The target was a porin family protein from Campylobacterota, or possibly one domain of it. The site was a largely hydrophobic surface of beta strands and neighbouring loops, and the binder was a helical miniprotein of 63 residues.

Target sequence: MYWKKILLSSLLVTGFLQAETGIGLDINNEDVELIGEVNFNSLADYSSGTTYVISGTYLYSGANDNDNGEHLFTLGFSGQNDLPGVEGLSVALGAKGVFADSFAALPLFVRANYALPLIDTIPTTSFFANFAYAPSVLTFSDGEDYSEFRIGADMEVISNTHVFVGYRNIDTDYTYGDYNFNDSFYGGLKLSF

Starting binder: SDPFELFEEIVVALYEAAEDADDDDLEELIEVLEAFIEVATEVLPGLADRLRAVVREIERRRQ

All the structures and binding effects that follow were predicted by computer, not measured.

## Candidate 1: A21V and L44K

The loop substitutions A21V and L44K together ranked far worse than the starting design. The binder's Ala21 had only grazed target Val137, whereas Leu44 had rested against target Thr50, Gly79, Gln80 and Leu93. No reliable pose emerged for the variant. A charge in that leucine's place was a plausible cause, although the pair left the blame unsettled.

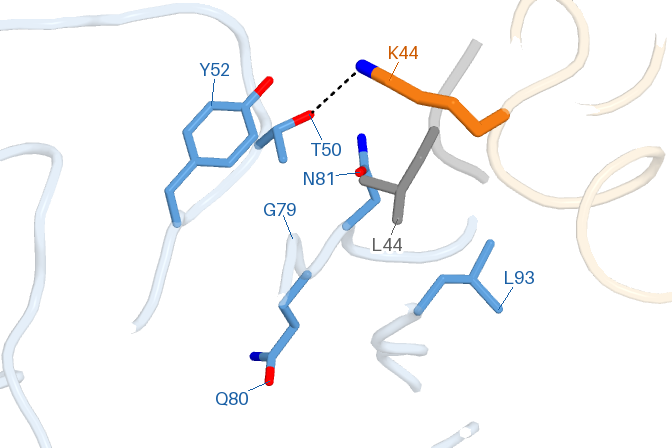
L44K beside target Thr50, Gly79, Gln80 and Leu93, with the old side chain gray, the new one orange and target residues blue. Each close-up shows one of several predicted models, with close polar atoms joined by dashes; the text follows the consensus of the predictions, so the two can differ.

## Candidate 2: F36L and A40K

With F36L and A40K in helix 2, predicted binding was much weaker. Binder Phe36 had covered target Leu93, Gly94 and Leu108, with Ala40 just reaching Leu93. The variant could not be placed with confidence. Losing the ring, bringing lysine near a nonpolar surface, or both could have been responsible.

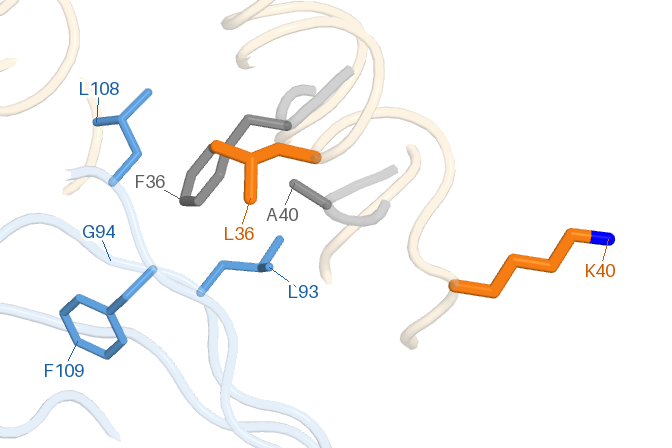
F36L and A40K near target Leu93, Gly94, Leu108 and Phe109.

## Candidate 3: L33I and V39K

Also in helix 2, L33I and V39K were predicted to be severely damaging. Binder Leu33 had skimmed target Leu108, and Val39 had leaned on target Leu93. Again there was no dependable pose, and again the suspicion fell on lysine, whose charge is costly to remove from water.

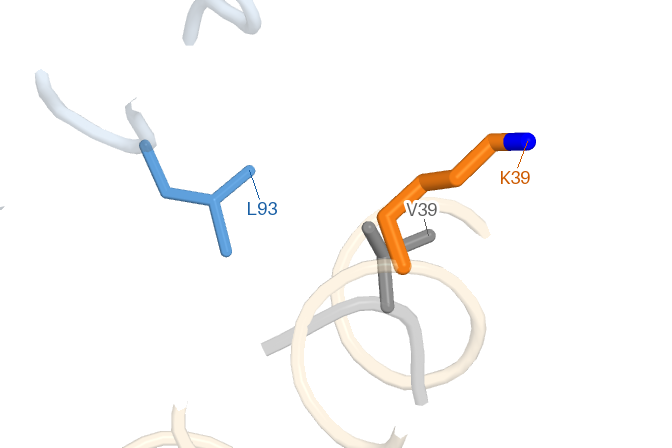
V39K beside target Leu93.

## Candidate 4: P3V and L44F

Combining P3V in helix 1 with L44F ranked worse. Binder Val3 kept proline's contact with target Phe40 and added Tyr52 and Phe77, while Phe44 added target Asn81 to leucine's partners. But the binder shifted, gaining hydrogen bonds from helix 2 and losing several helix 1 contacts. Touching more at the substituted positions did not make a better design.

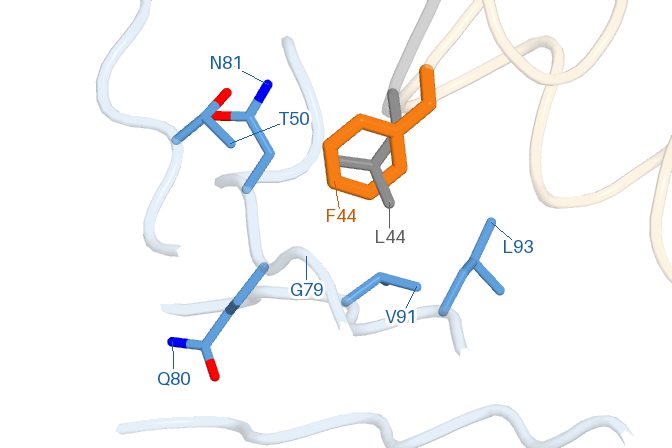
L44F among target Thr50, Gly79, Gln80, Asn81 and Leu93.

## Candidate 5: V12M

V12M, in helix 1, was predicted to stabilize the complex and entered the parent sequence, the best design so far. Curiously, binder Val12 had touched target Tyr2, while methionine found no lasting partner. Elsewhere, binder Ala17 met target Val137, and Glu28 formed a hydrogen bond to target Tyr133. The benefit may therefore have been indirect, through how the helices settled.

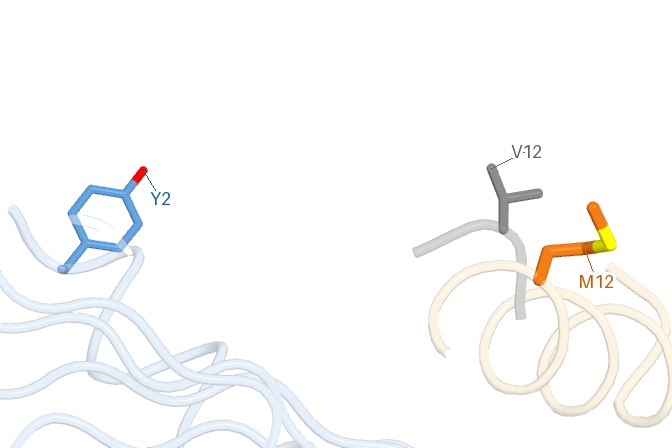
V12M near target Tyr2.

## Candidate 6: L29I

L29I, in helix 2, made predicted binding far weaker than that of the parent sequence. Binder Leu29 had reached both Val137 and Leu138 in a target loop, and isoleucine kept only Val137. These side chains are isomers, so shape was the likely issue: isoleucine branches closer to the backbone.

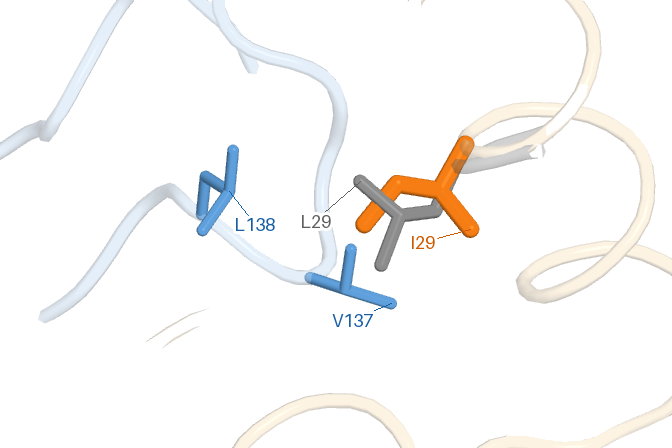
L29I beside target Val137 and Leu138.

## Candidate 7: P3E and L33E

Two glutamates, P3E and L33E, were predicted to destabilize the complex greatly. In the parent sequence, Pro3 lay against target Tyr52 and Phe77, and Leu33 brushed target Leu108. The variant had no trustworthy pose, perhaps because carboxylates suited these hydrophobic surroundings poorly.

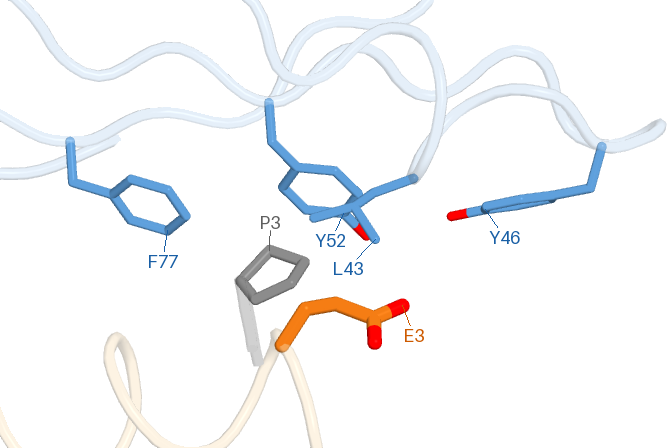
P3E laid onto the earlier design's pose, near target Leu43, Tyr46, Tyr52 and Phe77.

## Candidate 8: A17S and L47I

A17S in helix 1 and L47I in helix 3 ranked far worse. Binder Ala17 had sat against target Val137, and Leu47 had lightly touched target Leu93. Neither replacement held a steady contact, but such small losses did not fully explain so large a drop.

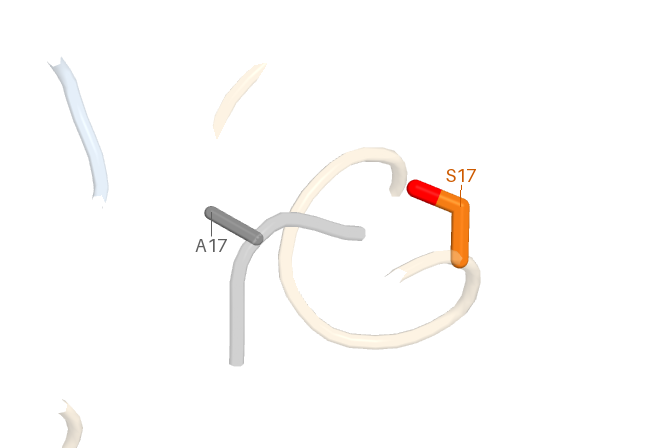
A17S with the old binder laid onto the new pose and no target residue close enough to draw.

## Candidate 9: A17V and V43F

Predicted binding was much weaker with A17V and V43F, the latter at the end of helix 2. Binder Val17 kept target Val137 and added Phe140. Phe43 retained the backbone hydrogen bond to target Asn81 and contact with Val91, but traded packing against Asn81 and Leu93 for Leu83. Meanwhile, binder Leu14 lost target Leu138, and Glu28 lost its bond to target Tyr133. The extra bulk may have unseated the helices.

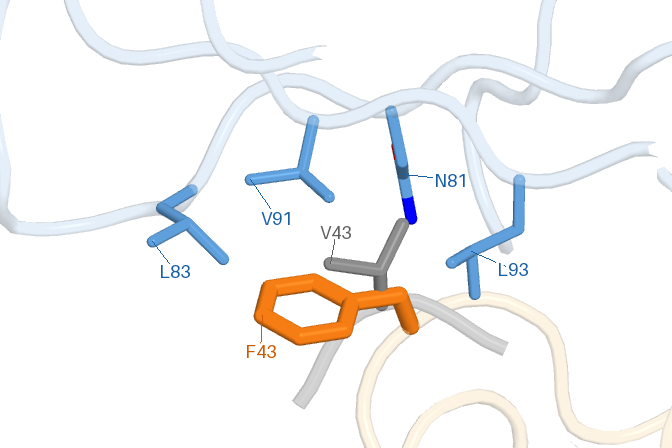
V43F among target Asn81, Leu83, Val91 and Leu93.

## Candidate 10: L44N

On its own, L44N was predicted to be highly damaging. Binder Leu44 had pressed against target Gly79 and Leu93, whereas asparagine scarcely reached Asn81 and Leu93. Next door, binder Val43 lost its backbone hydrogen bond to target Asn81. Taken with the lysine and phenylalanine candidates, this suggested that the loop needed both leucine's nonpolar character and its size.

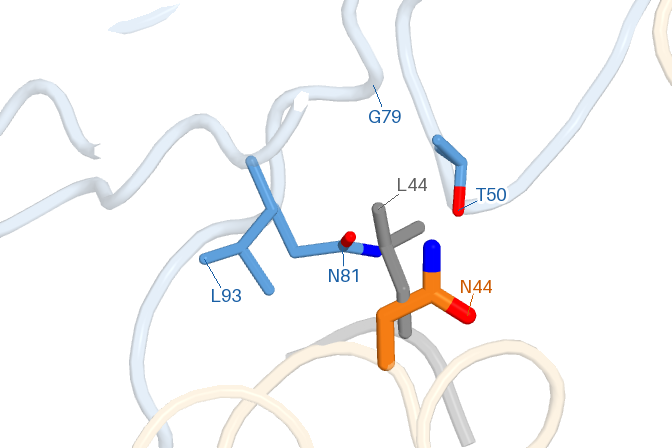
L44N near target Thr50, Gly79, Asn81 and Leu93.

## Candidate 11: L6M and A21Y

L6M in helix 1, with A21Y in the following loop, ranked far worse. Binder Leu6 had contacted target Ile54 and Phe77, while Ala21 had been at the edge of target Val137. With no credible pose for the variant, contacts could not tell us whether the flexible methionine or the bulky tyrosine mattered more.

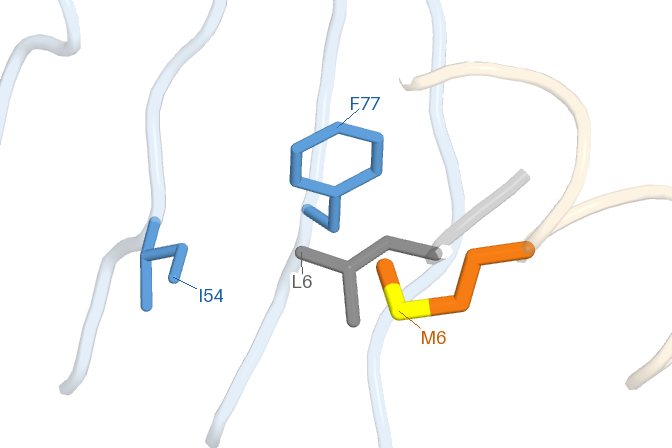
L6M laid onto the earlier design's pose, beside target Ile54 and Phe77.

## Candidate 12: L6I

L6I was predicted to be tolerated, ranking about the same, and was not carried forward. Binder Ile6 kept target Phe77 and exchanged Ile54 for Phe40. Compare that with position 29: here the same swap found a replacement partner, which may have offset the loss.

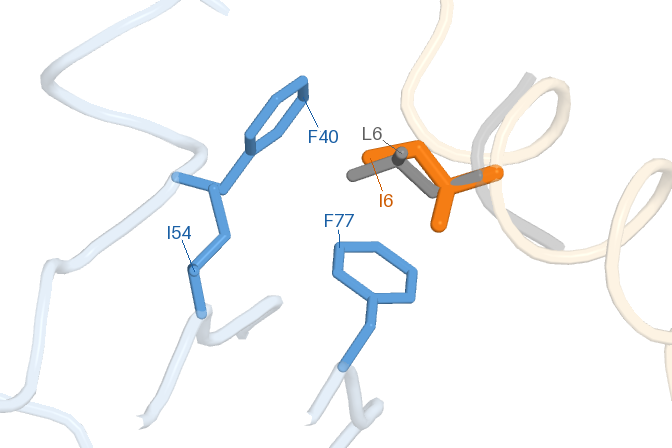
L6I among target Phe40, Ile54 and Phe77.

## Candidate 13: F7I and F36H

F7I in helix 1 and F36H in helix 2 were predicted to be advantageous, and both joined the parent sequence. Binder Ile7 kept target Phe77 but lost Tyr52. His36 covered less of the strands than phenylalanine had, yet retained target Leu93 and Leu108 and formed a hydrogen bond to the backbone of Phe109. Histidine offers both a flat ring and polar nitrogens, which may have suited this spot. Binder Ile10, Val32 and Val43 also gained contacts, and neither substitution could be credited alone.

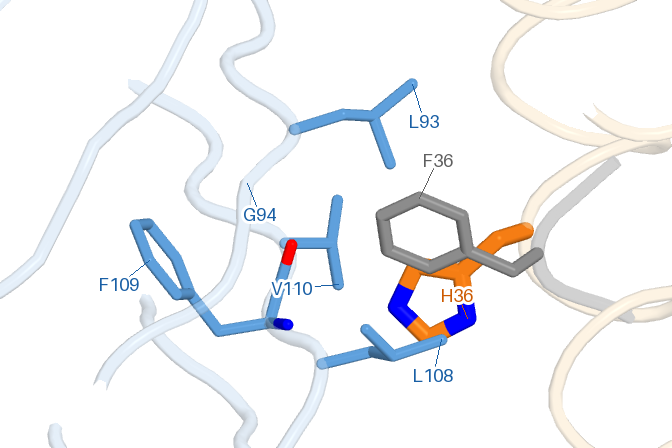
F36H beside target Leu93, Gly94, Leu108, Phe109 and Val110.

## Candidate 14: F4H and L14I

With F4H and L14I, both in helix 1, predicted binding was stronger, and the pair was carried forward. Binder position 4 only brushed target Tyr52 before and after. Leu14 had packed against target Leu138, while isoleucine merely skimmed Leu106 and Leu138. Even the hydrogen bond from binder His36 disappeared, so the contacts did not explain this gain.

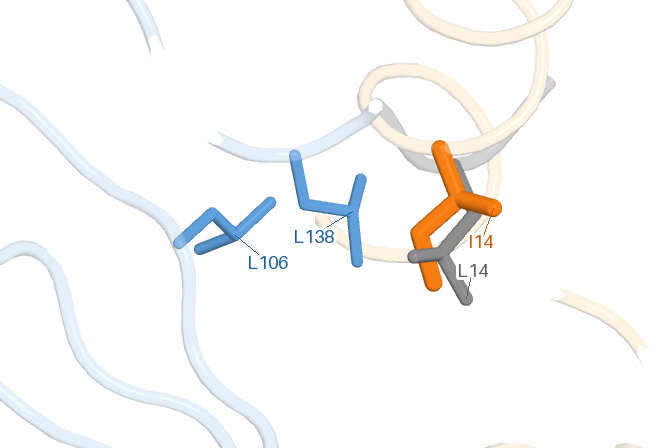
L14I near target Leu106 and Leu138.

## Candidate 15: I7L

I7L ranked worse than the parent sequence. By now binder Ile7 made only glancing contact with target Tyr52 and Phe77. Leucine sat more firmly on Phe77, and binder Asp25 regained target Val137, which left the decline without an evident cause at the interface.

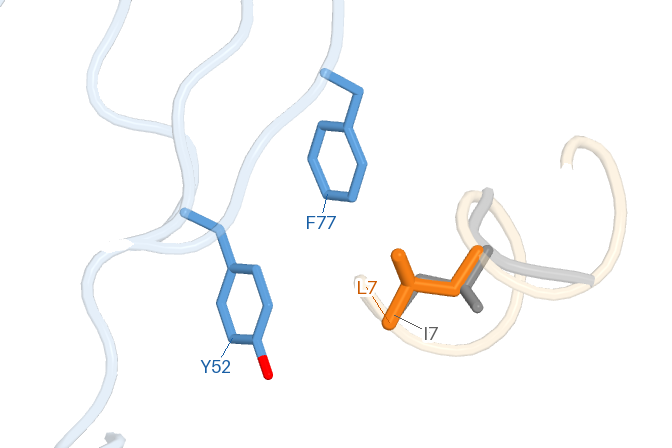
I7L beside target Tyr52 and Phe77.

## Candidate 16: E38G

E38G, in helix 2, left predicted binding essentially unchanged and was not kept. Neither residue had a persistent target contact. Glycine often weakens a helix, but no clear penalty appeared here.

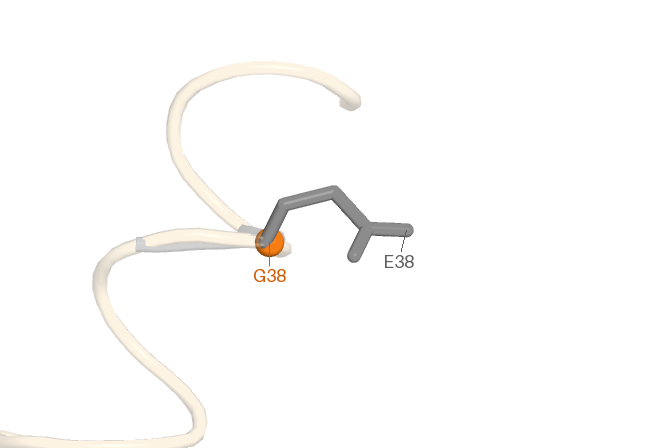
E38G, with no target residue close enough to draw.

## What the predictions favored

The best design was candidate 14, carrying F4H, F7I, V12M, L14I and F36H. It ranked far better than the start, and its interface was predicted with confidence.

Final binder: SDPHELIEEIVMAIYEAAEDADDDDLEELIEVLEAHIEVATEVLPGLADRLRAVVREIERRRQ

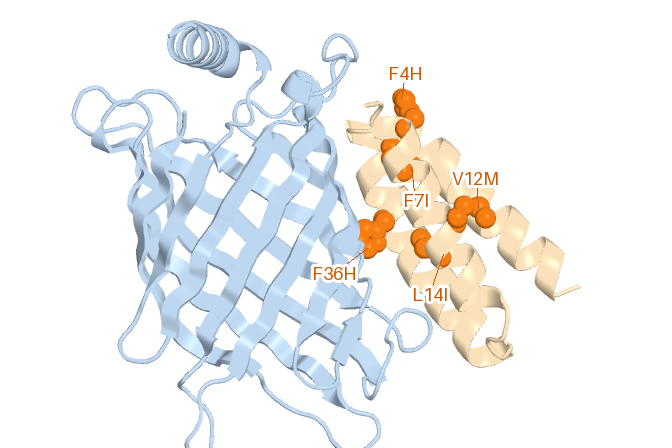
The final complex, with the target pale blue, the binder pale orange and side chains that differ from the start as orange spheres.

So what did this target want? The predictions favored a closely fitted hydrophobic face. On helix 1, binder Pro3, Leu6 and Ile10 covered the target's aromatic patch of Phe40, Tyr52 and Phe77. Position 6 accepted leucine or isoleucine, while position 7 did better with isoleucine than leucine.

At the target loop bearing Val137, Leu138 and Phe140, the predictions favored binder Leu29 and, less certainly, small alanines at 17 and 21. Alongside, binder Asp25 and Glu28 supplied hydrogen bonds to target Ser136 and Tyr133. Around target Leu93, the favored binder residues were a ring at 36, valine at 39 and leucine at 44, with the backbone of Val43 bonded to target Asn81.

The things to avoid were isoleucine at 29, asparagine at 44 and, on the evidence of paired substitutions, new charges on the hydrophobic face or extra bulk at 17, 21, 43 and 44. Throughout, added contacts alone were a poor guide to predicted binding.